Q: What are the target and the starting antibody?

A: The target is a polymerase beta nucleotidyltransferase domain-containing protein from the Bacteroidota/Chlorobiota group: MILSDTEKENIIRVISRKIDGRLKIFIYGSRIRNIASKESDIDILILSEKTISNEAIRKIKIELSESLGGTKIDIVQSTFDSKSPFVQLIEDDAVLIWERT

The binder is an antibody Fv, numbered sequentially along each chain: VH: EVKLVESGGGLVKPGGSLKLSCAASGFTSDDGISSWVRQTPEKRLEWVVSIGAFGRKLYLDSVKGRFTVSRDNARNILYLQMTSLRSEDTAMYFCARNNGKYRFLGFLLAVWGAGTSVTVSS VL: DVLMTQTPLSLPVSLGDQASISCRSSQTLENYYGRSSVDWFLQKPGQSPKLLIYKVSNRDSGVPDRFSGSGSGTDFTLKISRVEAEDLGVYYCFQSLRYPPTFGGGTKLEIK

Structure prediction before any mutation:
């Protein structure tokens, strides 16, 4: 996975501060497949207890992009109870970086 | 040029079996989701099954236990094993998958084959 | 299951007309910023479906700018600003946000 410890810590801090309850944060996409550079988009999967509002997602993306040097951030979200078809198909190849019970 | 070619369709009686193949060419890598989609004689499109890059499978409920998707990554061939076929399974079967430039954009049916026909008739 | 209802079922046009095709979902498909998964396909006579629009409003590579997509929530629209002969065929909307992924019933764009 092409992601520094500092980048991981920033991702965890920004997301976990804005979301209550059970939470899992994963990295997926090119950064976990040895086909990325450090300039590649960062693809984040969030599993949460409740649906995250569009406003919260927007704020997370802006703050992460700024703290990560303007890197493009993409976020896919599902709840633990209602995973989209995409999430169901990619979750096993995503890398869990942090969770909260 | 990216291309998908389905084969293995035909006429079978109810309760019969068929194995469909989808050969892929012109793709540089397959990091995406591959799917089977069918079109009924009434021209309704219906998603049937998808397989992820690491082998996770997702089936339409009405085909669970009867259909099995698989993939030969070395030959770049997607398969659909169909058993216990019913008249409502009669359709043109397409394979579809993400194009490499759209990988990780979500569940995207970017490239389709020409289809192979399956008729289930007593 | 999410039902995708397309209107009209048949849309007769003259070449050069504007065309508008509606797709309505039985459940809201808006759940997060930038990730609505409503796509549009064109199936020309005798051919397989071809991707036109993905994620509501993004044109696939090579799709002319006379095609535009819009919508949110339960209501989605495909517009063609000036219909050309190669645009004739059946248009399908598709959602992949909810299991199972589902297609609309189709809209046939045809010459009057």
């Amino acid at each position: 996975m092409i992601l520094s410890d500092t980048e991981k810590e920033n991702i965890i801090r920004v997301i976990s501060r804005k979301i209550d309850g059970r939470l899992k944060i994963f990295i997926y996409g090119s950064r976990i497949r040895n086909i990325a550079s450090k300039e590649s988009d960062i693809d984040i999967l969030i599993l949460s207890e409740k649906t995250i509002s569009n406003e919260a997602i927007r704020k997370i993306k802006i703050e992460l992009s700024e703290s990560l040097g303007g890197t493009k951030i993409d976020i896919v979200q599902s709840t633990f109870d209602s995973k989209s078809p995409f999430v169901q198909l990619i979750e096993d190849d995503a890398v869990l970086i942090w969770e909260r019970t | 040029e990216v291309k998908l070619v389905e084969s293995g369709g035909g006429l079978v009686k109810p309760g019969g079996s068929l194995k469909l193949s989808c050969a892929a060419s012109g793709f540089t890598s397959d990091d995406g989701i591959s799917s089977w989609v069918r079109q009924t004689p009434e021209k309704r499109l219906e998603w049937v099954v998808s397989i992820g890059a690491f082998g996770r499978k997702l089936y339409l409920d009405s085909v669970k236990g009867r259909f099995t998707v698989s993939r030969d990554n070395a030959r770049n061939i997607l398969y659909l094993q169909m058993t216990s076929l019913r008249s409502e399974d009669t359709a043109m079967y397409f394979c579809a998958r993400n194009n490499g430039k759209y990988r990780f954009l979500g569940f995207l049916l970017a490239v389709w084959g020409a289809g192979t026909s399956v008729t289930v008739s007593s | 299951d999410v039902l995708m209802t397309q209107t009209p079922l048949s849309l007769p046009v003259s070449l050069g007309d504007q065309a508008s095709i509606s797709c309505r979902s039985s459940q809201t498909l808006e759940n997060y910023y930038g990730r609505s998964s409503v796509d549009w396909f064109l199936q020309k006579p005798g051919q397989s479906p071809k991707l036109l629009i993905y994620k509501v409003s993004n044109r696939d590579s090579g799709v002319p700018d006379r095609f535009s997509g819009s919508g949110s929530g339960t209501d989605f629209t495909l517009k063609i600003s000036r219909v050309e002969a190669e645009d004739l065929g059946v248009y399908y909307c598709f959602q992949s946000l909810r299991y199972p992924p589902t297609f609309g019933g189709g809209t046939k764009l045809e010459i009057k």

All structures and binding effects here are predicted, with no experimental measurements.

Q: How does it sit?

A: Heavy Ile33, Ser50, Leu58 and Phe107 gather around the target's helical Leu89, with light Pro101 against target Pro85. Heavy Asp31 and Arg56 form salt bridges with target Arg33 and Asp92. Heavy Phe104 rests on the target's Tyr28–Gly29 loop, and light Tyr33 on its Ile57 and Lys61.

Q: What does light Ser96 to Asn do, in CDR-L3?

A: It is predicted to bind far worse. The serine grazes target Pro85, and the variant has no reliable pose. Asparagine may be too bulky here.

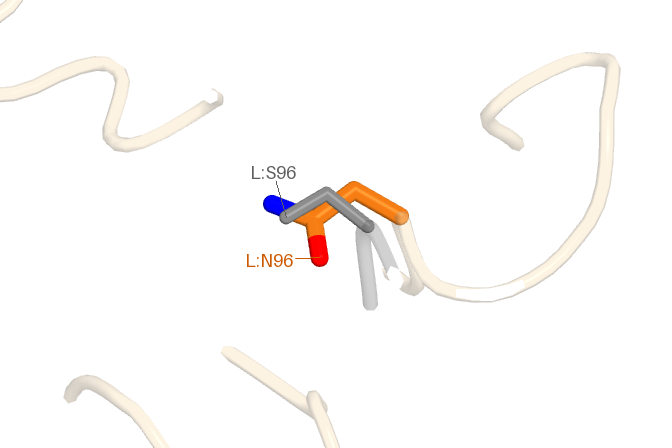
Light Ser96 to Asn, with no target residue near enough to draw; close-ups show old side chains gray, new ones orange and target residues blue. Dashes in these pictures mark polar contacts in a single prediction; some don't hold up in repeat predictions, and the text doesn't count them.

Q: And heavy Leu108 to Ile, in CDR-H3?

A: This is a better predicted binder and becomes the template, the design that later mutations build on. Neither residue steadily touches the target, so contacts do not explain the gain.

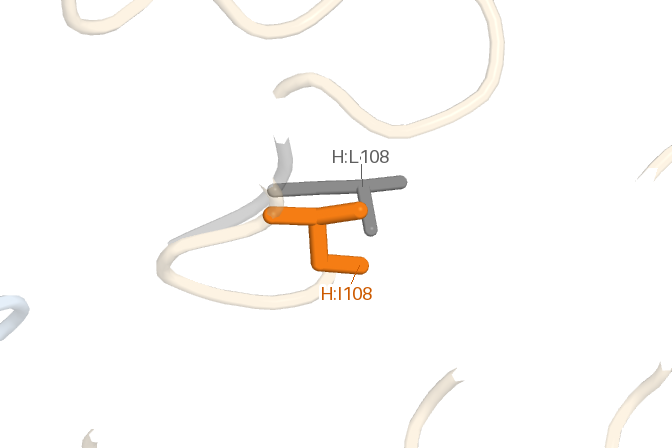
Heavy Leu108 to Ile, with no target residue within drawing range.

Q: What about heavy Ile33 to Phe, Ile51 to Phe and Gly52 to Asn, with light Tyr33 to Ile?

A: The variant badly underperforms in silico and cannot be placed confidently. All three heavy positions border target Leu89, so larger residues may crowd it. Light Tyr33, which lies against target Lys61, also changes, leaving the cause open.

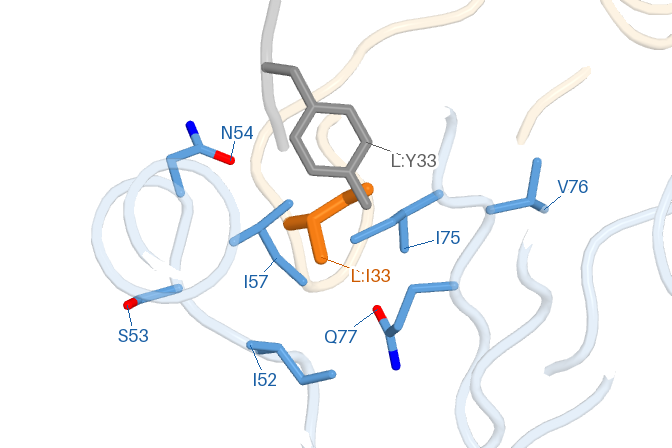
Light Tyr33 to Ile, overlaid on the earlier pose near target Asn54, Ile57 and Ile75.

Q: Heavy Asp31 to Asn, Phe54 to Leu, Leu58 to Ile and Gly106 to Thr?

A: The set is computed to be very unfavorable, with no dependable pose. It removes the charge that pairs with target Arg33 and reshapes side chains lying against target Asp93, Pro85, Gln88 and Leu89. No single mutation can be blamed.

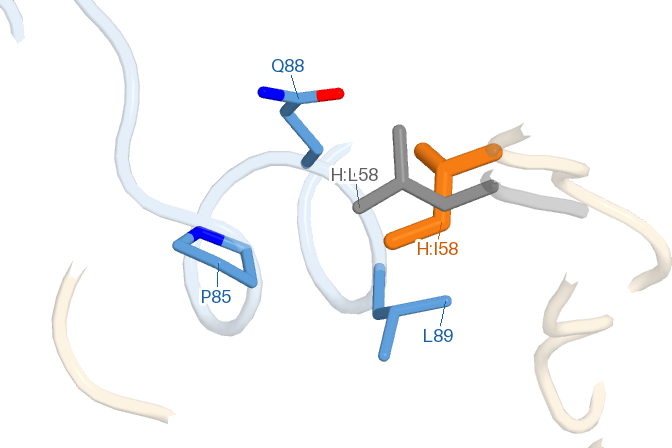
Heavy Leu58 to Ile beside target Pro85, Gln88 and Leu89.

Q: How do heavy Gly52 to Ser and Arg56 to Ile fare, in CDR-H2?

A: They are far inferior by the score, and the pose is uncertain. Both positions adjoin target Leu89, which may tolerate neither an added side chain at 52 nor a shorter, branched one at 56.

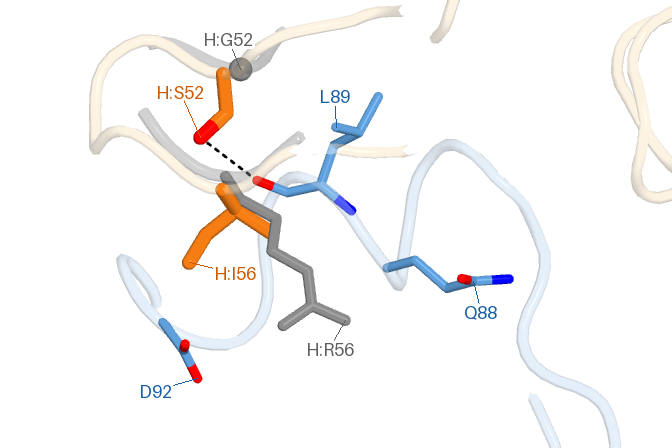
Heavy Arg56 to Ile and Gly52 to Ser near target Gln88, Leu89 and Asp92.

Q: Light Tyr33 to Asn, Ser96 to Ala, Tyr99 to Ser and Pro101 to Tyr?

A: This is a much poorer predicted binder, without a settled pose. The three CDR-L3 positions border target Pro85, and exchanging the compact light Pro101 for tyrosine could disrupt that fit.

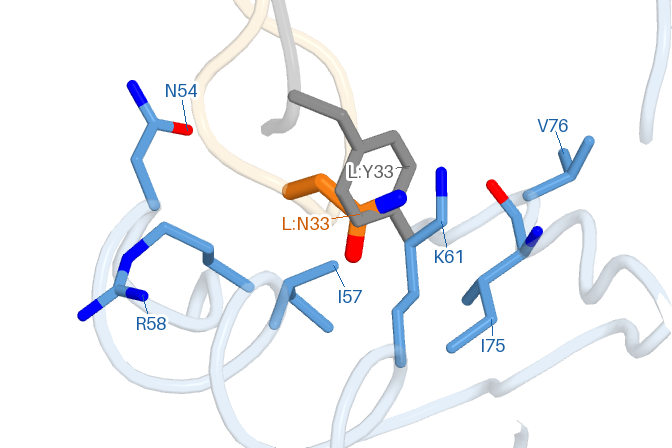
Light Tyr33 to Asn, overlaid on the earlier pose near target Asn54, Ile57 and Lys61.

Q: Heavy Ala53 to Glu and Arg56 to Met, with light Tyr33 to Met and Tyr99 to Asn?

A: Predicted binding is far worse, and no trustworthy pose emerges. The original residues meet target Arg33, Leu89, Lys61 and Pro85, respectively. Adding an acid and removing a base may suit the target's nearby Asp92 and Asp93 poorly.

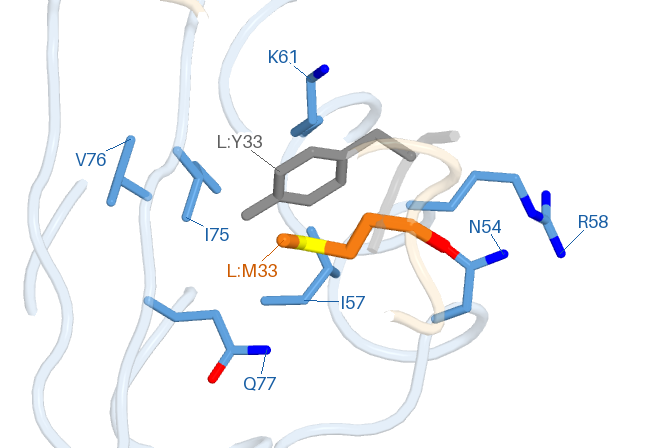
Light Tyr33 to Met near target Asn54, Ile57, Lys61 and Ile75.

Q: What happens with heavy Asp30 to Arg and light Tyr33 to Asn?

A: The pair outperforms the template in silico and replaces it. Light residue 33 trades packing on target Lys61 for a backbone hydrogen bond with target Asn54, while heavy residue 30 has no steady contact in either form. The bond may help, though neither mutation is isolated. Light Asn33's earlier poor showing probably reflects its companions.

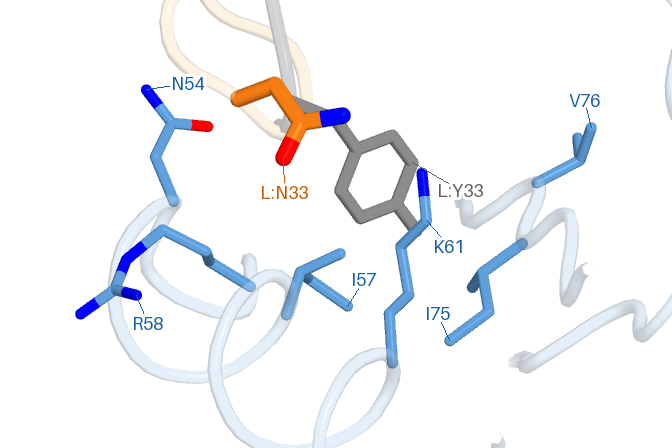
Light Tyr33 to Asn among target Asn54, Ile57, Arg58 and Lys61.

Q: Heavy Leu58 to Val and Arg103 to Lys, with light Leu97 to Ile and Tyr99 to Leu?

A: These look conservative but are computed to be strongly unfavorable, leaving the pose unresolved. Heavy Leu58 spans target Pro85, Gln88 and Leu89, and valine may fall short. The other original residues only skim that region.

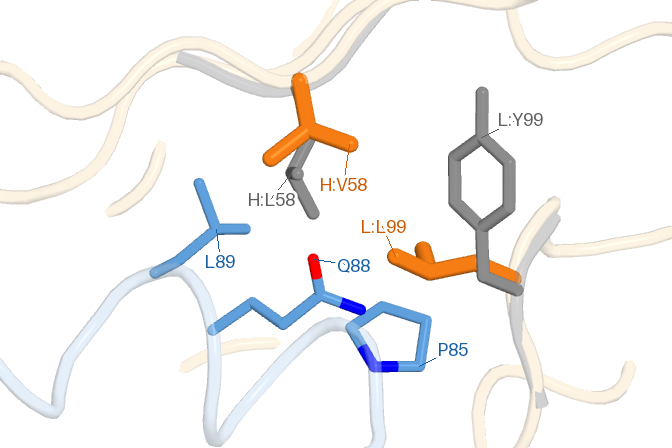
Heavy Leu58 to Val and light Tyr99 to Leu, overlaid on the earlier pose by target Pro85, Gln88 and Leu89.

Q: Heavy Asp31 to Tyr alone, in CDR-H1?

A: It is predicted to bind worse. Tyrosine still lies against target Arg33, now joined by heavy Phe54. Losing a negative charge beside that arginine is a plausible cost, although this template shows no steady salt bridge there.

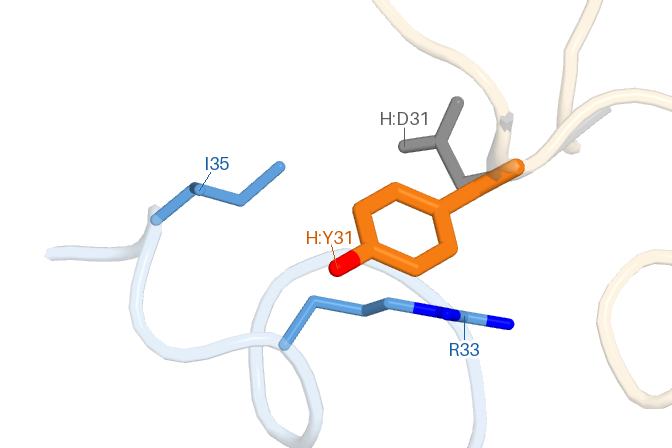
Heavy Asp31 to Tyr next to target Arg33 and Ile35.

Q: Heavy Arg56 to Lys, with light Asn31 to Asp, Tyr32 to Leu and Leu97 to Asn?

A: The variant is inferior by the score. Heavy Lys56 keeps the contact with target Leu89 and the salt bridge to Asp92, but loses arginine's hydrogen bond to the Gln88 backbone. Light residue 31 loses its backbone hydrogen bond with target Asn54, while light Leu32 still meets target Ile57. Either lost bond could contribute.

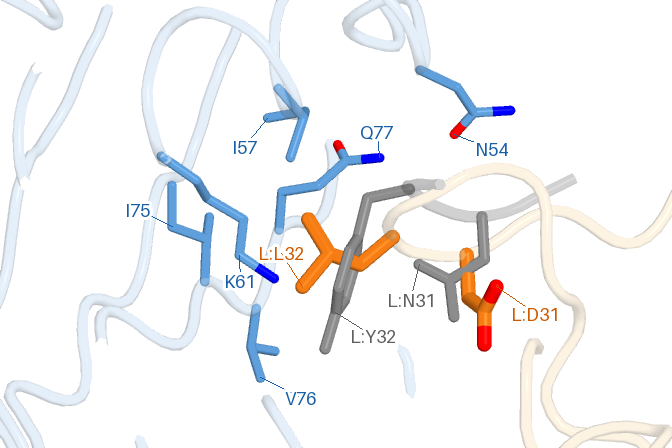
Light Tyr32 to Leu and Asn31 to Asp near target Asn54, Ile57 and Ile75.

Q: Heavy Phe107 to Val, in CDR-H3?

A: This is a far poorer predicted binder, with no convincing pose. The ring covers target Phe86 and Leu89, and valine is probably too small to fill that hydrophobic space.

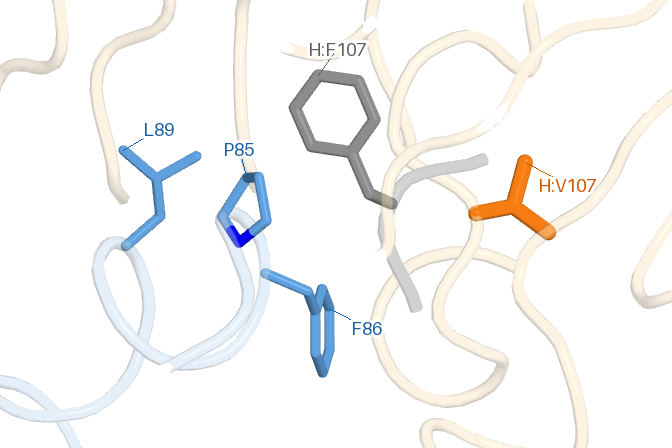
Heavy Phe107 to Val by target Pro85, Phe86 and Leu89.

Q: Heavy Ala53 to Gly, Arg56 to Lys and Leu105 to Gln, with light Arg35 to Asp?

A: The combination is predicted to bind better and becomes the template. Heavy Lys56 stays on target Leu89 but gives up the bonds to Gln88 and Asp92, and the other new residues make no steady contact. These local changes do not explain the gain. Elsewhere in this model, light Tyr32 lies extensively against target Asn54, Ile57, Lys61 and Ile75.

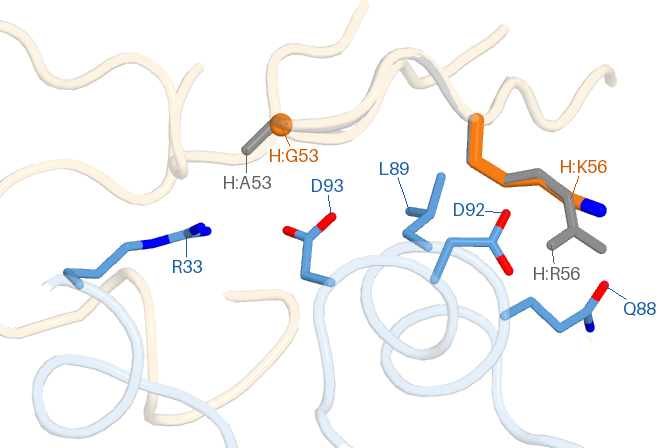
Heavy Arg56 to Lys and Ala53 to Gly near target Arg33, Leu89, Asp92 and Asp93.

Q: Heavy Gly106 to Ile?

A: It underperforms heavily in silico. Both residues merely brush target Phe86, but heavy Phe104 loses its backbone hydrogen bond with target Tyr28 and its packing on Tyr28 and Ser30. Glycine may permit a loop shape that positions this ring.

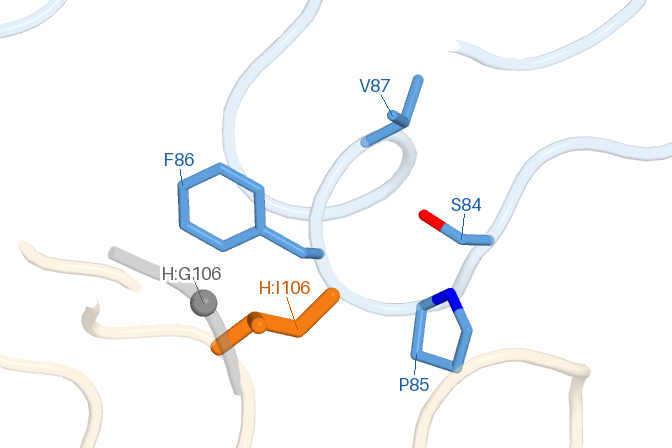
Heavy Gly106 to Ile near target Ser84, Pro85 and Phe86.

Q: Heavy Asp31 to His, Lys56 to Arg and Gly106 to Asn, with light Tyr32 to Leu?

A: The result is far inferior by the score. Heavy Arg56 regains the salt bridge to target Asp92, but heavy His31 loses the one to Arg33. Light Leu32 meets target Gln77 instead, without tyrosine's broad packing and hydrogen bonds. Heavy Phe104 again leaves target Tyr28, consistent with a need for heavy Gly106.

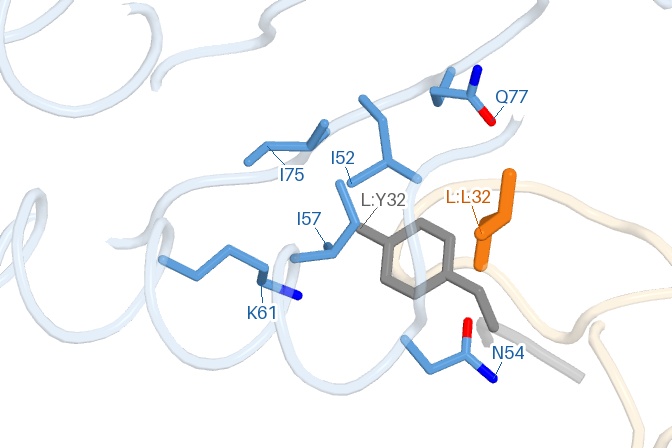
Light Tyr32 to Leu near target Asn54, Ile57, Ile75 and Gln77.

Q: Heavy Ile51 to Tyr and Phe54 to Leu, with light Gly34 to Ala and Asp35 to Asn?

A: Predicted binding is about the same, and the template stays. Heavy Leu54 no longer rests on target Arg33 but keeps the packing and backbone hydrogen bond with Asp93, which need no ring. The other new residues lack steady contacts, and light Tyr32 slips off target Ile57.

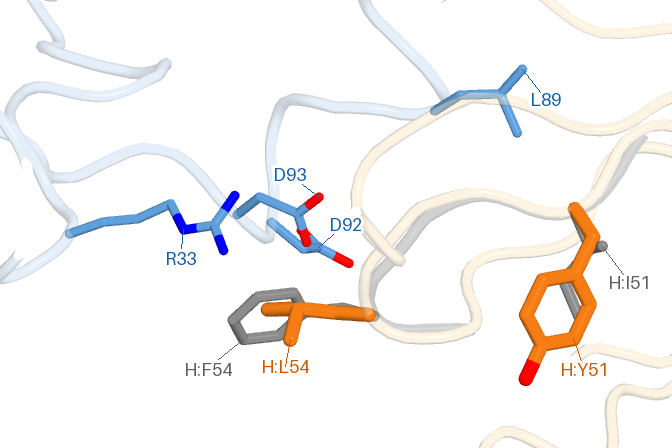
Heavy Phe54 to Leu and Ile51 to Tyr near target Arg33, Leu89 and Asp93.

Q: Heavy Asp31 to Tyr together with Phe107 to Val?

A: The pair is computed to be unfavorable. The salt bridge to target Arg33 disappears, heavy Val107 hardly reaches target Leu89, and heavy Phe104 leaves target Tyr28 and Gly29. Heavy Arg103 gains salt bridges to target Asp41, Asp43 and Asp74, apparently without making up the loss.

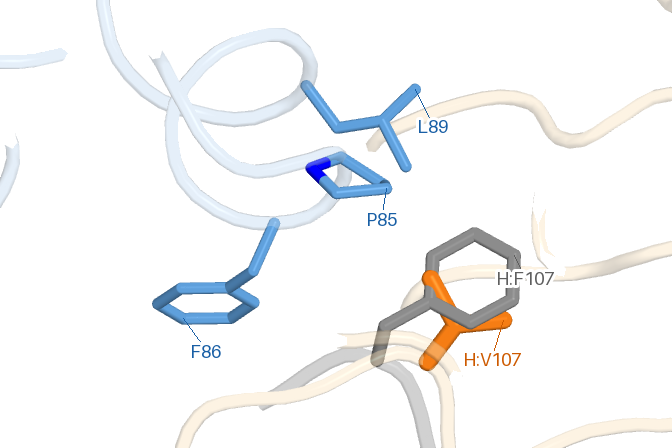
Heavy Phe107 to Val alongside target Pro85, Phe86 and Leu89.

Q: Which design comes out best?

A: It carries heavy Asp30 to Arg, Ala53 to Gly, Arg56 to Lys, Leu105 to Gln and Leu108 to Ile, plus light Tyr33 to Asn and Arg35 to Asp. It is predicted to bind far better than the start, with a confidently modelled interface.

Its sequence is: VH: EVKLVESGGGLVKPGGSLKLSCAASGFTSRDGISSWVRQTPEKRLEWVVSIGGFGKKLYLDSVKGRFTVSRDNARNILYLQMTSLRSEDTAMYFCARNNGKYRFQGFILAVWGAGTSVTVSS VL: DVLMTQTPLSLPVSLGDQASISCRSSQTLENYNGDSSVDWFLQKPGQSPKLLIYKVSNRDSGVPDRFSGSGSGTDFTLKISRVEAEDLGVYYCFQSLRYPPTFGGGTKLEIK

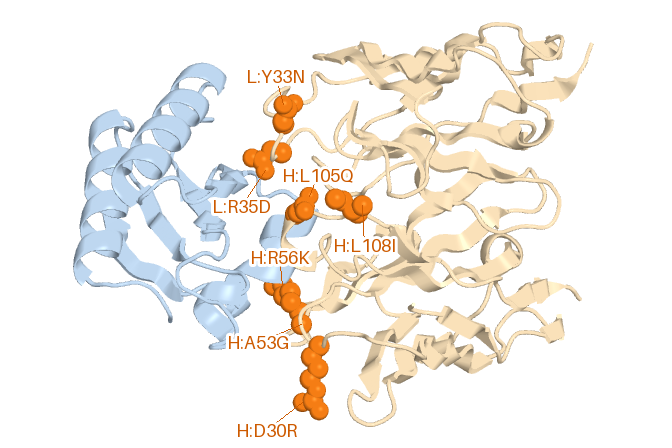
The final complex, with the target pale blue, the binder pale orange and side chains that differ from the start as orange spheres.

Q: What does this target want from a binder?

A: The predictions favor hydrophobic cover for target Pro85, Phe86 and Leu89, supplied by heavy Ile33, Leu58 and Phe107 and light Pro101. They favor an acid at heavy 31 facing target Arg33, and glycine at heavy 106, apparently to hold heavy Phe104 against target Tyr28. Light Tyr32 offers a ring and hydrogen bonds around target Asn54, Ile57 and Ile75, with light Asn31 also bonding to Asn54, although neither is varied alone.

Heavy 54 appears to accept leucine, and heavy 56 can be lysine, with no salt bridge to target Asp92 required. The predictions argue against shrinking heavy Phe107, neutralizing heavy Asp31, or enlarging heavy Gly106 or light Ser96 and, less certainly, against crowding target Pro85 and Leu89.